Client: The target is a bacterial DUF5655 domain-containing protein: MPEKKKPLWTCPKCGHRFVTPNMWHSCSRHSLDDHFKGKAPILRKIFDRYLALAKKCGPVTVYTQKTRIIFQMRVRFAGAVVKKNWIEGGVWLKRKVEYPRFFRIESPTPRDHIHRFRLTKLEDIDNELLEFLREAYAVGCQEHLNALAADG

The starting minibinder is: GLEDVKLSPKERAFVEQAAFELFFDGESLPDLTEKRPFKTEFQGREFSIYYDPKKKKFKVKARKLQ

In silico complex, binder last:
Amino acid sequence: MPEKKKPLWTCPKCGHRFVTPNMWHSCSRHSLDDHFKGKAPILRKIFDRYLALAKKCGPVTVYTQKTRIIFQMRVRFAGAVVKKNWIEGGVWLKRKVEYPRFFRIESPTPRDHIHRFRLTKLEDIDNELLEFLREAYAVGCQEHLNALAADG
Amino acid sequence: GLEDVKLSPKERAFVEQAAFELFFDGESLPDLTEKRPFKTEFQGREFSIYYDPKKKKFKVKARKLQ
């Protein structure tokens, strides 16, 4: 079995949790409700269903930044930005995936690829999205590190 | 970039995890420079992680702790 993962560091000021000790961050608290102010009422319903879908994978901590909503297990694995007329979702995978709903991929490191998609109606919250959320959730649990631990 | 420093597989995983966490704090990313990096330690080495806005990539420097 791989070694037990290290305890997360919890910022004493904002309560956010990070794998890296003393992680540099925008140490502030933001209201989830504020993200939806002045937006179409359907967007909160879409978001709640999206979060419920993610929670089918297991426990999810939700925390908010100024413009982003983050879904986290040990690490961040998915999230949302509330636009005027849609939710821009994102899932973090360790591979690039070509899929019609992914309109943009951001790669801050060679192995970290954030896939962006739009949620405009409740029906966009479906089983195909769930499967990508399951893969991202494994990243959020840092299960990909089990192979690296075996090498090391 | 991250490939500019020789990293073991465990060091690479550690550094990339930290860079990922820094990336999601995007509003502060412009302040994360070579002169003001995020410094962190792993297995006896110090890593200075910063962001190159022109290349849109993280960079890292490493030194052995004394």

Consultant: The structures and binding effects I describe, however plausible, are computed rather than measured.

Client: The first mutant combines Glu21Tyr and Phe24Val. Glu21 hydrogen-bonds to the target's Val19 and Thr20, while Phe24 packs against its Arg76, Trp92 and Ile114. What happens?

Consultant: The pair is predicted to impair binding, so the starting design remains the current lead. No reliable pose emerges. Tyrosine may crowd its site and valine may leave a gap, but their effects can't be separated.

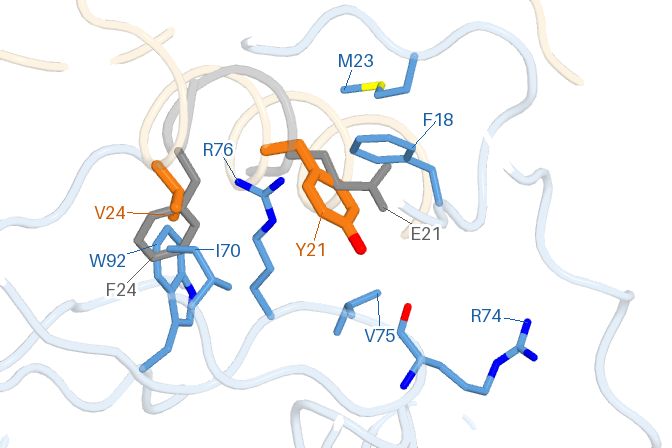
Glu21Tyr and Phe24Val near the target's Met23, Arg76 and Trp92, with old side chains gray, new ones orange and target residues blue. Only one of the repeated predictions is pictured each time, with dashes for its possible hydrogen bonds; the description keeps to bonds found in a majority of the models.

Client: What about Asp25Glu with Glu27Lys? Asp25 hydrogen-bonds to the target's Ser26, and Glu27, in the following loop, touches its Lys66.

Consultant: The modelled interaction gets stronger, and this becomes the current lead. Glu25 keeps a bond to Ser26's backbone and also reaches the target's Trp24. Lys27 sits near Lys66, a like charge, so the longer glutamate seems the likelier help, though neither change is isolated.

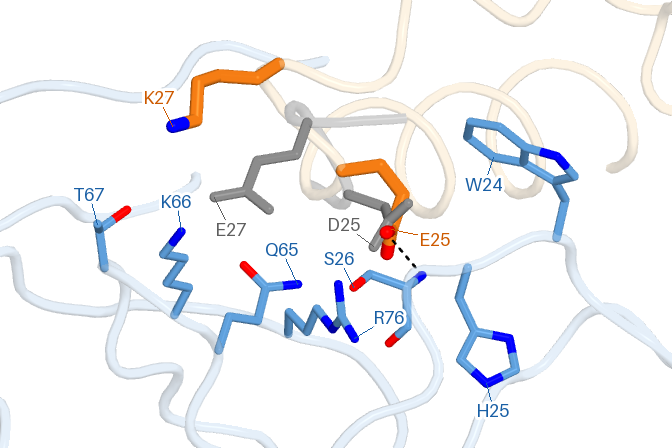
Asp25Glu and Glu27Lys beside the target's Trp24, Ser26 and Lys66.

Client: And Ser28Ala with Phe58Tyr? Ser28 touches the target's Trp24, and Phe58, on the third strand, rests on its Pro108.

Consultant: Together they are predicted to impair binding. Ala28 still meets Trp24, but Tyr58 only grazes Pro108. The added hydroxyl may suit that nonpolar contact poorly, although either change could be responsible.

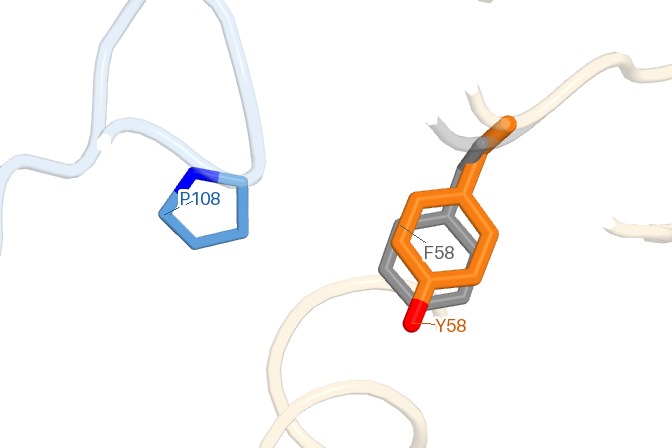
Phe58Tyr by the target's Pro108.

Client: Suppose we combine Glu16Arg and Glu21Ile in the first helix. Glu16 forms a salt bridge with the target's Arg111, and Glu21 bonds to its Val19 and Thr20.

Consultant: The modelled interaction gets much weaker, with no dependable pose. Arginine would face a like charge and isoleucine's side chain cannot hydrogen-bond, so both are suspects.

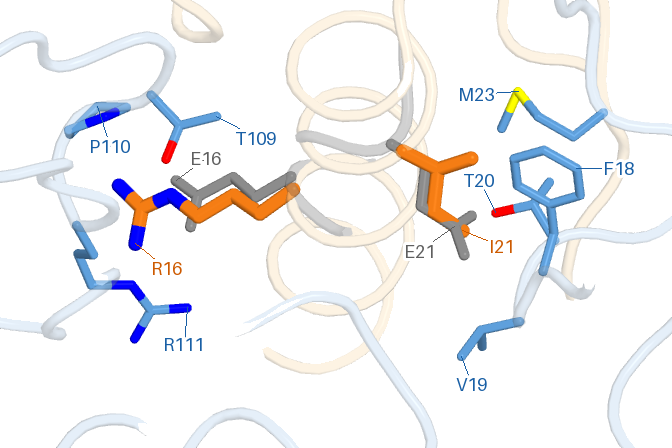
Glu16Arg and Glu21Ile overlaid on the earlier pose, near the target's Arg111, Val19 and Thr20.

Client: How does Ala18Lys fare? That helix alanine lies against the target's Thr20.

Consultant: It is predicted to impair binding. Lys18 gains a hydrogen bond to Thr20, but the binder's Phe38 loses contact with that residue, and other packing slips too. The long side chain probably disturbs its neighbours.

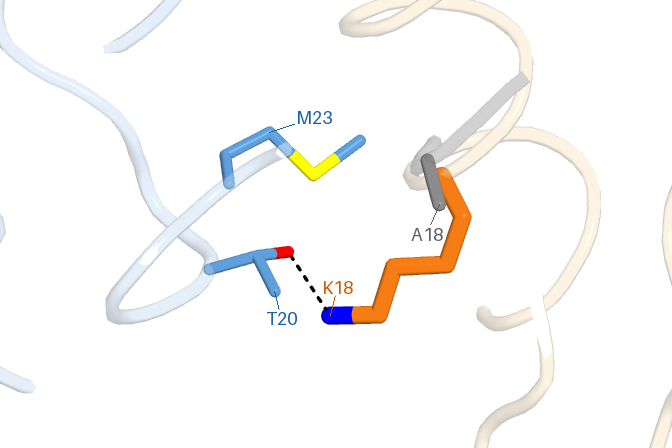
Ala18Lys beside the target's Thr20 and Met23.

Client: What does Glu25Val do? Glu25 lies along the target's Trp24, His25 and Ser26.

Consultant: Predicted binding is essentially unchanged, and the lead stays. Val25 packs along the same loop and bonds to Ser26 backbone to backbone, which suggests a charge is optional here.

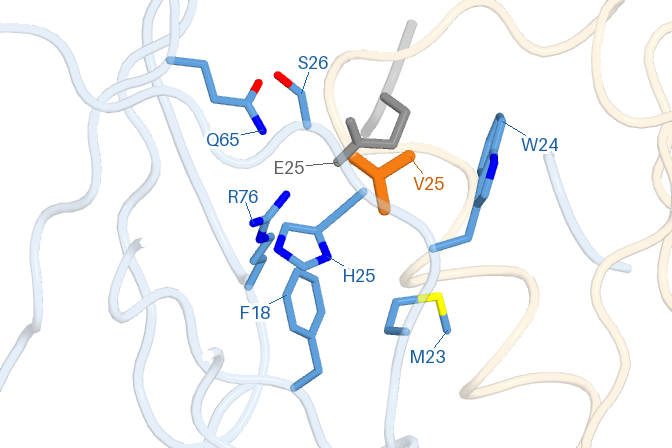
Glu25Val against the target's Trp24, His25 and Ser26.

Client: Take Ala13Ile with Glu21Arg. Ala13 only brushes the target's Leu145, while Glu21 bonds to its Val19 and Thr20.

Consultant: These are predicted to impair binding severely, and no trustworthy pose remains. Arginine may be too long for position 21, or repelled by the target's Arg76, but Ile13 could contribute too.

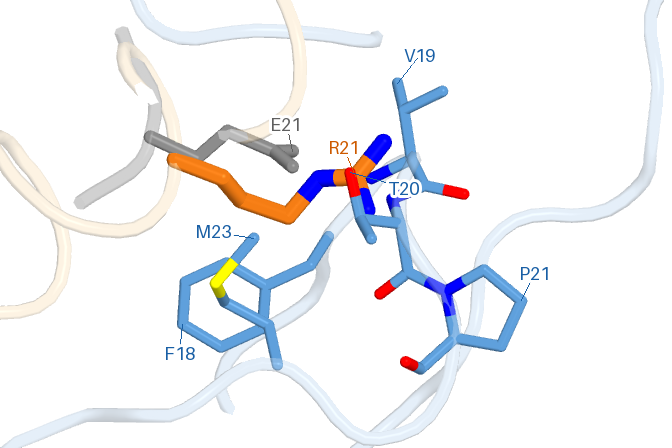
Glu21Arg overlaid on the earlier pose, by the target's Val19, Thr20 and Met23.

Client: And Phe20Leu? This helix residue sits among the target's Trp92, Pro108, Asp112 and Ile114.

Consultant: The modelled interaction holds about steady, so the change isn't kept. Leu20 trades Ile114 for the target's Thr109 and retains the rest. This largely nonpolar patch apparently doesn't require a ring.

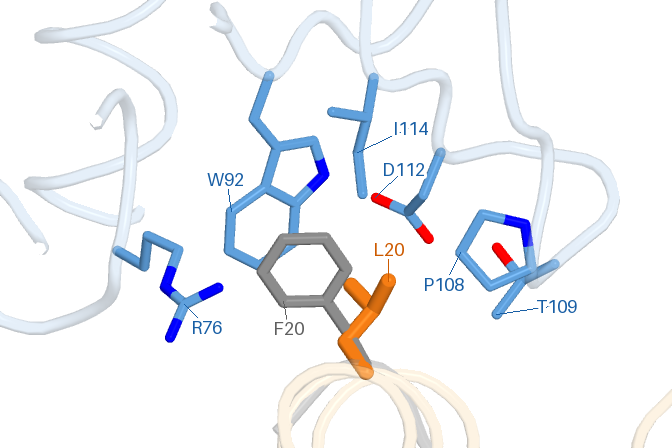
Phe20Leu among the target's Trp92, Pro108, Thr109 and Ile114.

Client: What about Phe38Gly, on the first strand? Phe38 covers the target's Thr20, Asn22, Met23 and Trp24.

Consultant: The modelled interaction weakens. Gly38 scarcely reaches Trp24. Removing the ring probably costs buried surface, and glycine may also loosen the strand.

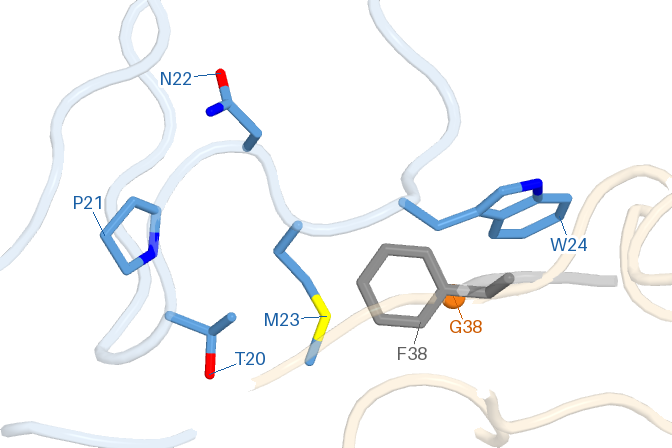
Phe38Gly opposite the target's loop from Thr20 to Trp24.

Client: How about Phe58Trp, where the phenylalanine rests on the target's Pro108?

Consultant: It is predicted to impair binding sharply. Trp58 makes no lasting contact with the target. Tyrosine also lost most of its hold on Pro108, so this spot may not accommodate anything bigger than phenylalanine.

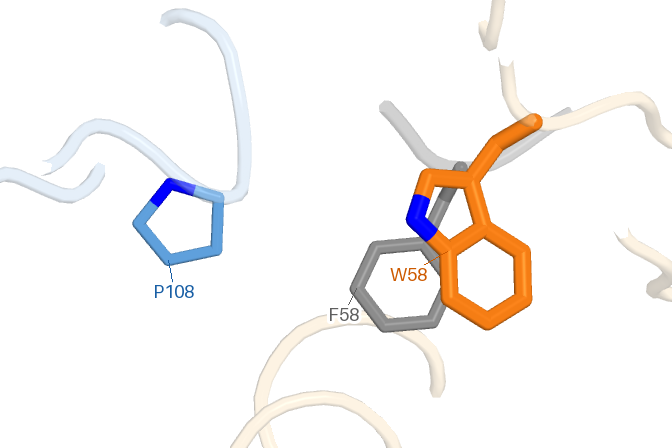
Phe58Trp near the target's Pro108.

Client: What does Phe20Met do, where the ring meets the target's Trp92, Pro108, Asp112 and Ile114?

Consultant: It is predicted to improve binding and becomes the current lead. Met20 keeps those partners, while the binder's Lys57 and Phe58 gain hydrogen bonds to the target's backbone at Ser107 and Pro108. Glu25 also forms a salt bridge with the target's Arg76. Unbranched, flexible methionine may let the surfaces settle together better than phenylalanine or leucine does.

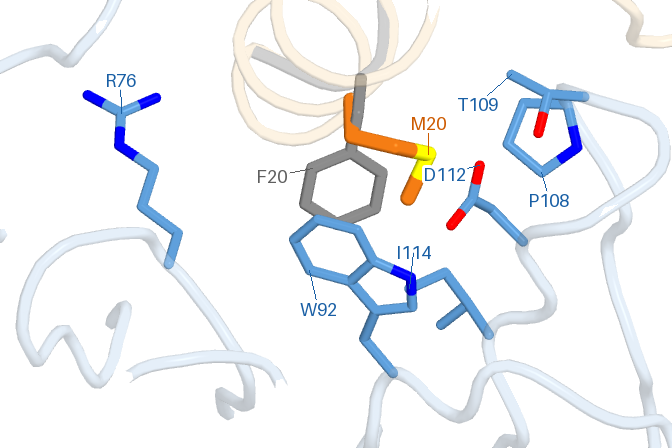
Phe20Met among the target's Trp92, Pro108, Asp112 and Ile114.

Client: And Glu25Gln? Glu25 now pairs with the target's Arg76 and bonds to its Ser26 backbone.

Consultant: Predicted binding hardly moves, so Glu25 stays. Gln25 gives up both links but bonds to the backbone of the target's Trp24. As with valine, lying along this loop seems to matter more than charge.

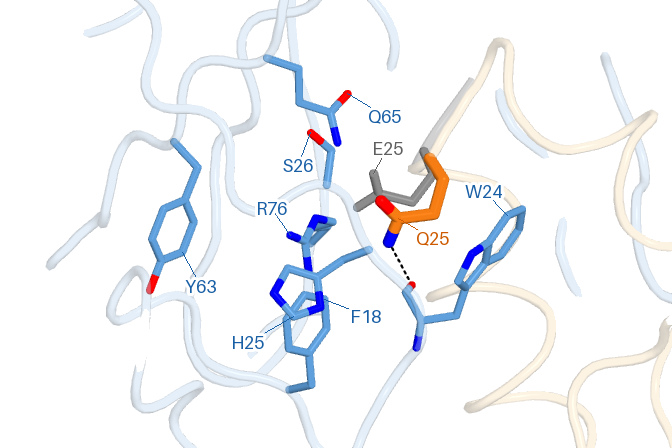
Glu25Gln near the target's Trp24, Ser26 and Arg76.

Client: What about Glu21Gln? Glu21 packs against the target's Phe18, Val19 and Met23, and bonds to its Val19 and Thr20.

Consultant: The modelled interaction gets stronger, making this the current lead. Gln21 still touches Met23 but shifts toward the target's Val75 and Arg76, hydrogen-bonding with Arg76's backbone. An amide can both donate and accept hydrogen bonds, and probably costs less to bury than a charge. Unlike tyrosine, isoleucine or arginine, it also preserves glutamate's shape.

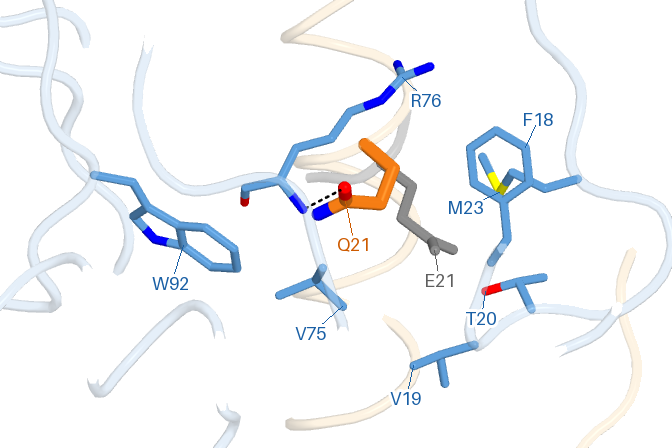
Glu21Gln between the target's Val19, Met23, Val75 and Arg76.

Client: Consider Gln17Tyr with Ser28Glu. Gln17 touches the target's Val19 and Val75 and bonds to its Thr20, while Ser28 now only skims its Trp24 and Ser26.

Consultant: The modelled interaction stays much the same, and neither change is kept. Tyr17 bonds to Val19's backbone instead of Thr20, and Glu28 bonds to Ser26 and the backbone of the target's Lys66. Packing lost at the binder's Gln21 and Phe38 may offset those gains.

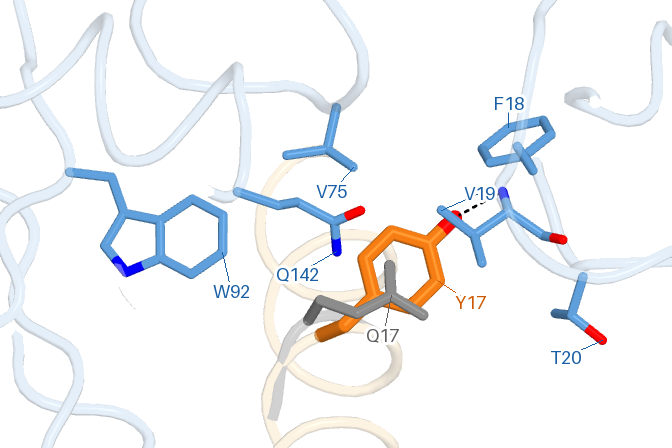
Gln17Tyr beside the target's Val19, Thr20 and Val75.

Client: And Ser28Glu with Glu3Asp? Ser28 has little contact, while Glu3, in the opening loop, touches the target's Pro110 and pairs with its Arg111.

Consultant: This pair is predicted to improve binding, and both changes enter the current lead. Asp3 keeps the salt bridge but leaves Pro110. Glu28 bonds to the target's Ser26 and Lys66 backbone and also packs against Lys66. Its reach plausibly helps, but it never appears alone, so the credit belongs to the pair.

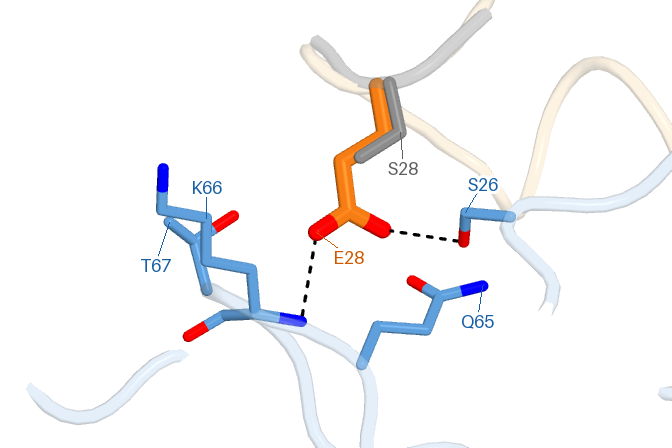
Ser28Glu by the target's Ser26 and Lys66.

Client: How does Phe24Leu fare? Phe24 now nestles among the target's Ile70, Arg76, Phe77, Ala78, Trp92 and Ile114.

Consultant: The modelled interaction gets weaker. Of those, Leu24 reaches only Arg76 and Ile114. It probably underfills the pocket, which would also fit the earlier mutant carrying valine here.

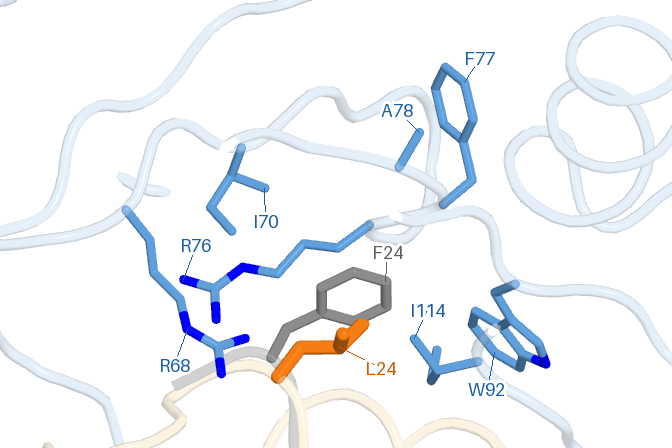
Phe24Leu among the target's Ile70, Arg76, Trp92 and Ile114.

Client: What about Thr40Val? This first-strand residue hardly meets the target's Thr20.

Consultant: It leaves predicted binding about level and isn't kept. Val40 packs on Thr20, while the binder's Glu28 loses the target's Lys66. A similarly shaped side chain at the rim seems to matter little.

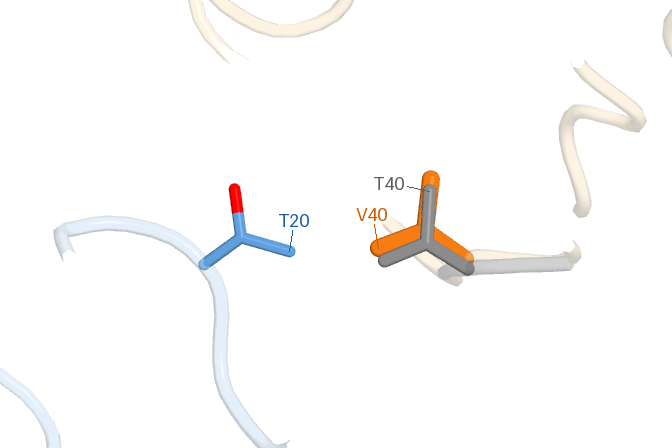
Thr40Val next to the target's Thr20.

Client: And Ala13Asp with Gln66Asn? Ala13 now packs against the target's Leu145, and Gln66, at the binder's tail, has no stable contact.

Consultant: The modelled interaction is about as strong as before, so the lead stands. Asp13 bonds to the target's His144 and touches its Leu145 and Leu148, but the binder's Pro9 loses Leu148, perhaps cancelling the gain. Asn66 remains out of contact.

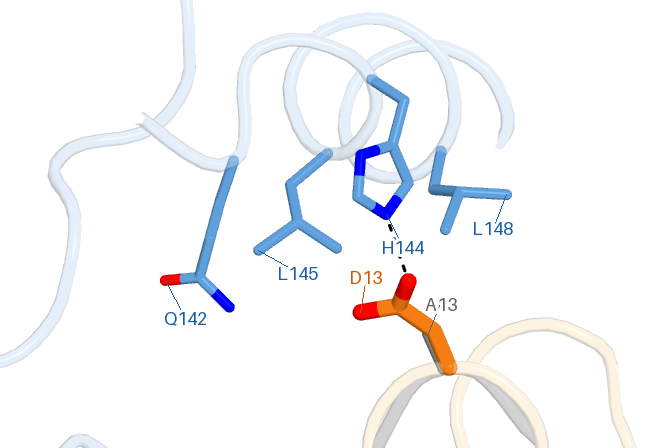
Ala13Asp near the target's His144, Leu145 and Leu148.

Client: Which design comes out best overall?

Consultant: The one carrying Glu3Asp, Phe20Met, Glu21Gln, Asp25Glu, Glu27Lys and Ser28Glu. It is predicted to bind far better than the start, with a confidently modelled interface: GLDDVKLSPKERAFVEQAAMQLFFEGKELPDLTEKRPFKTEFQGREFSIYYDPKKKKFKVKARKLQ

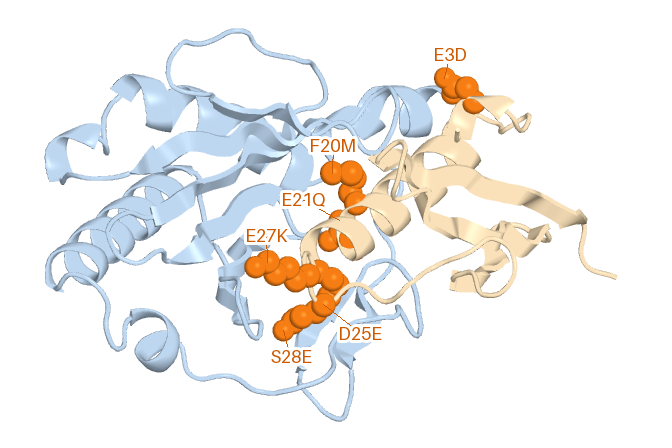
The final complex, with the target pale blue, the binder pale orange and side chains that differ from the start as orange spheres.

Client: So what does this target want from a binder?

Consultant: The predictions favor a helix that places Phe24 in the pocket by the target's Ile70, Trp92 and Ile114, flexible Met20 against its Trp92 and Pro108, and neutral Gln21 by its Arg76 backbone. From the strands, they favor Phe38 over the target's Met23 and Trp24, and Phe58 on its Pro108.

Around that core, the best design has acids at binder positions 3 and 16 facing the target's Arg111, and at 28 near its Ser26 and Lys66, though none is assessed alone. Position 25 tolerates glutamate, glutamine or valine, and position 40 threonine or valine.

The predictions argue against shrinking the binder's Phe24 or Phe38, enlarging Phe58, or putting lysine at 18. Less certainly, since those changes came in pairs, they disfavor arginine at 16 and tyrosine, isoleucine or arginine at 21.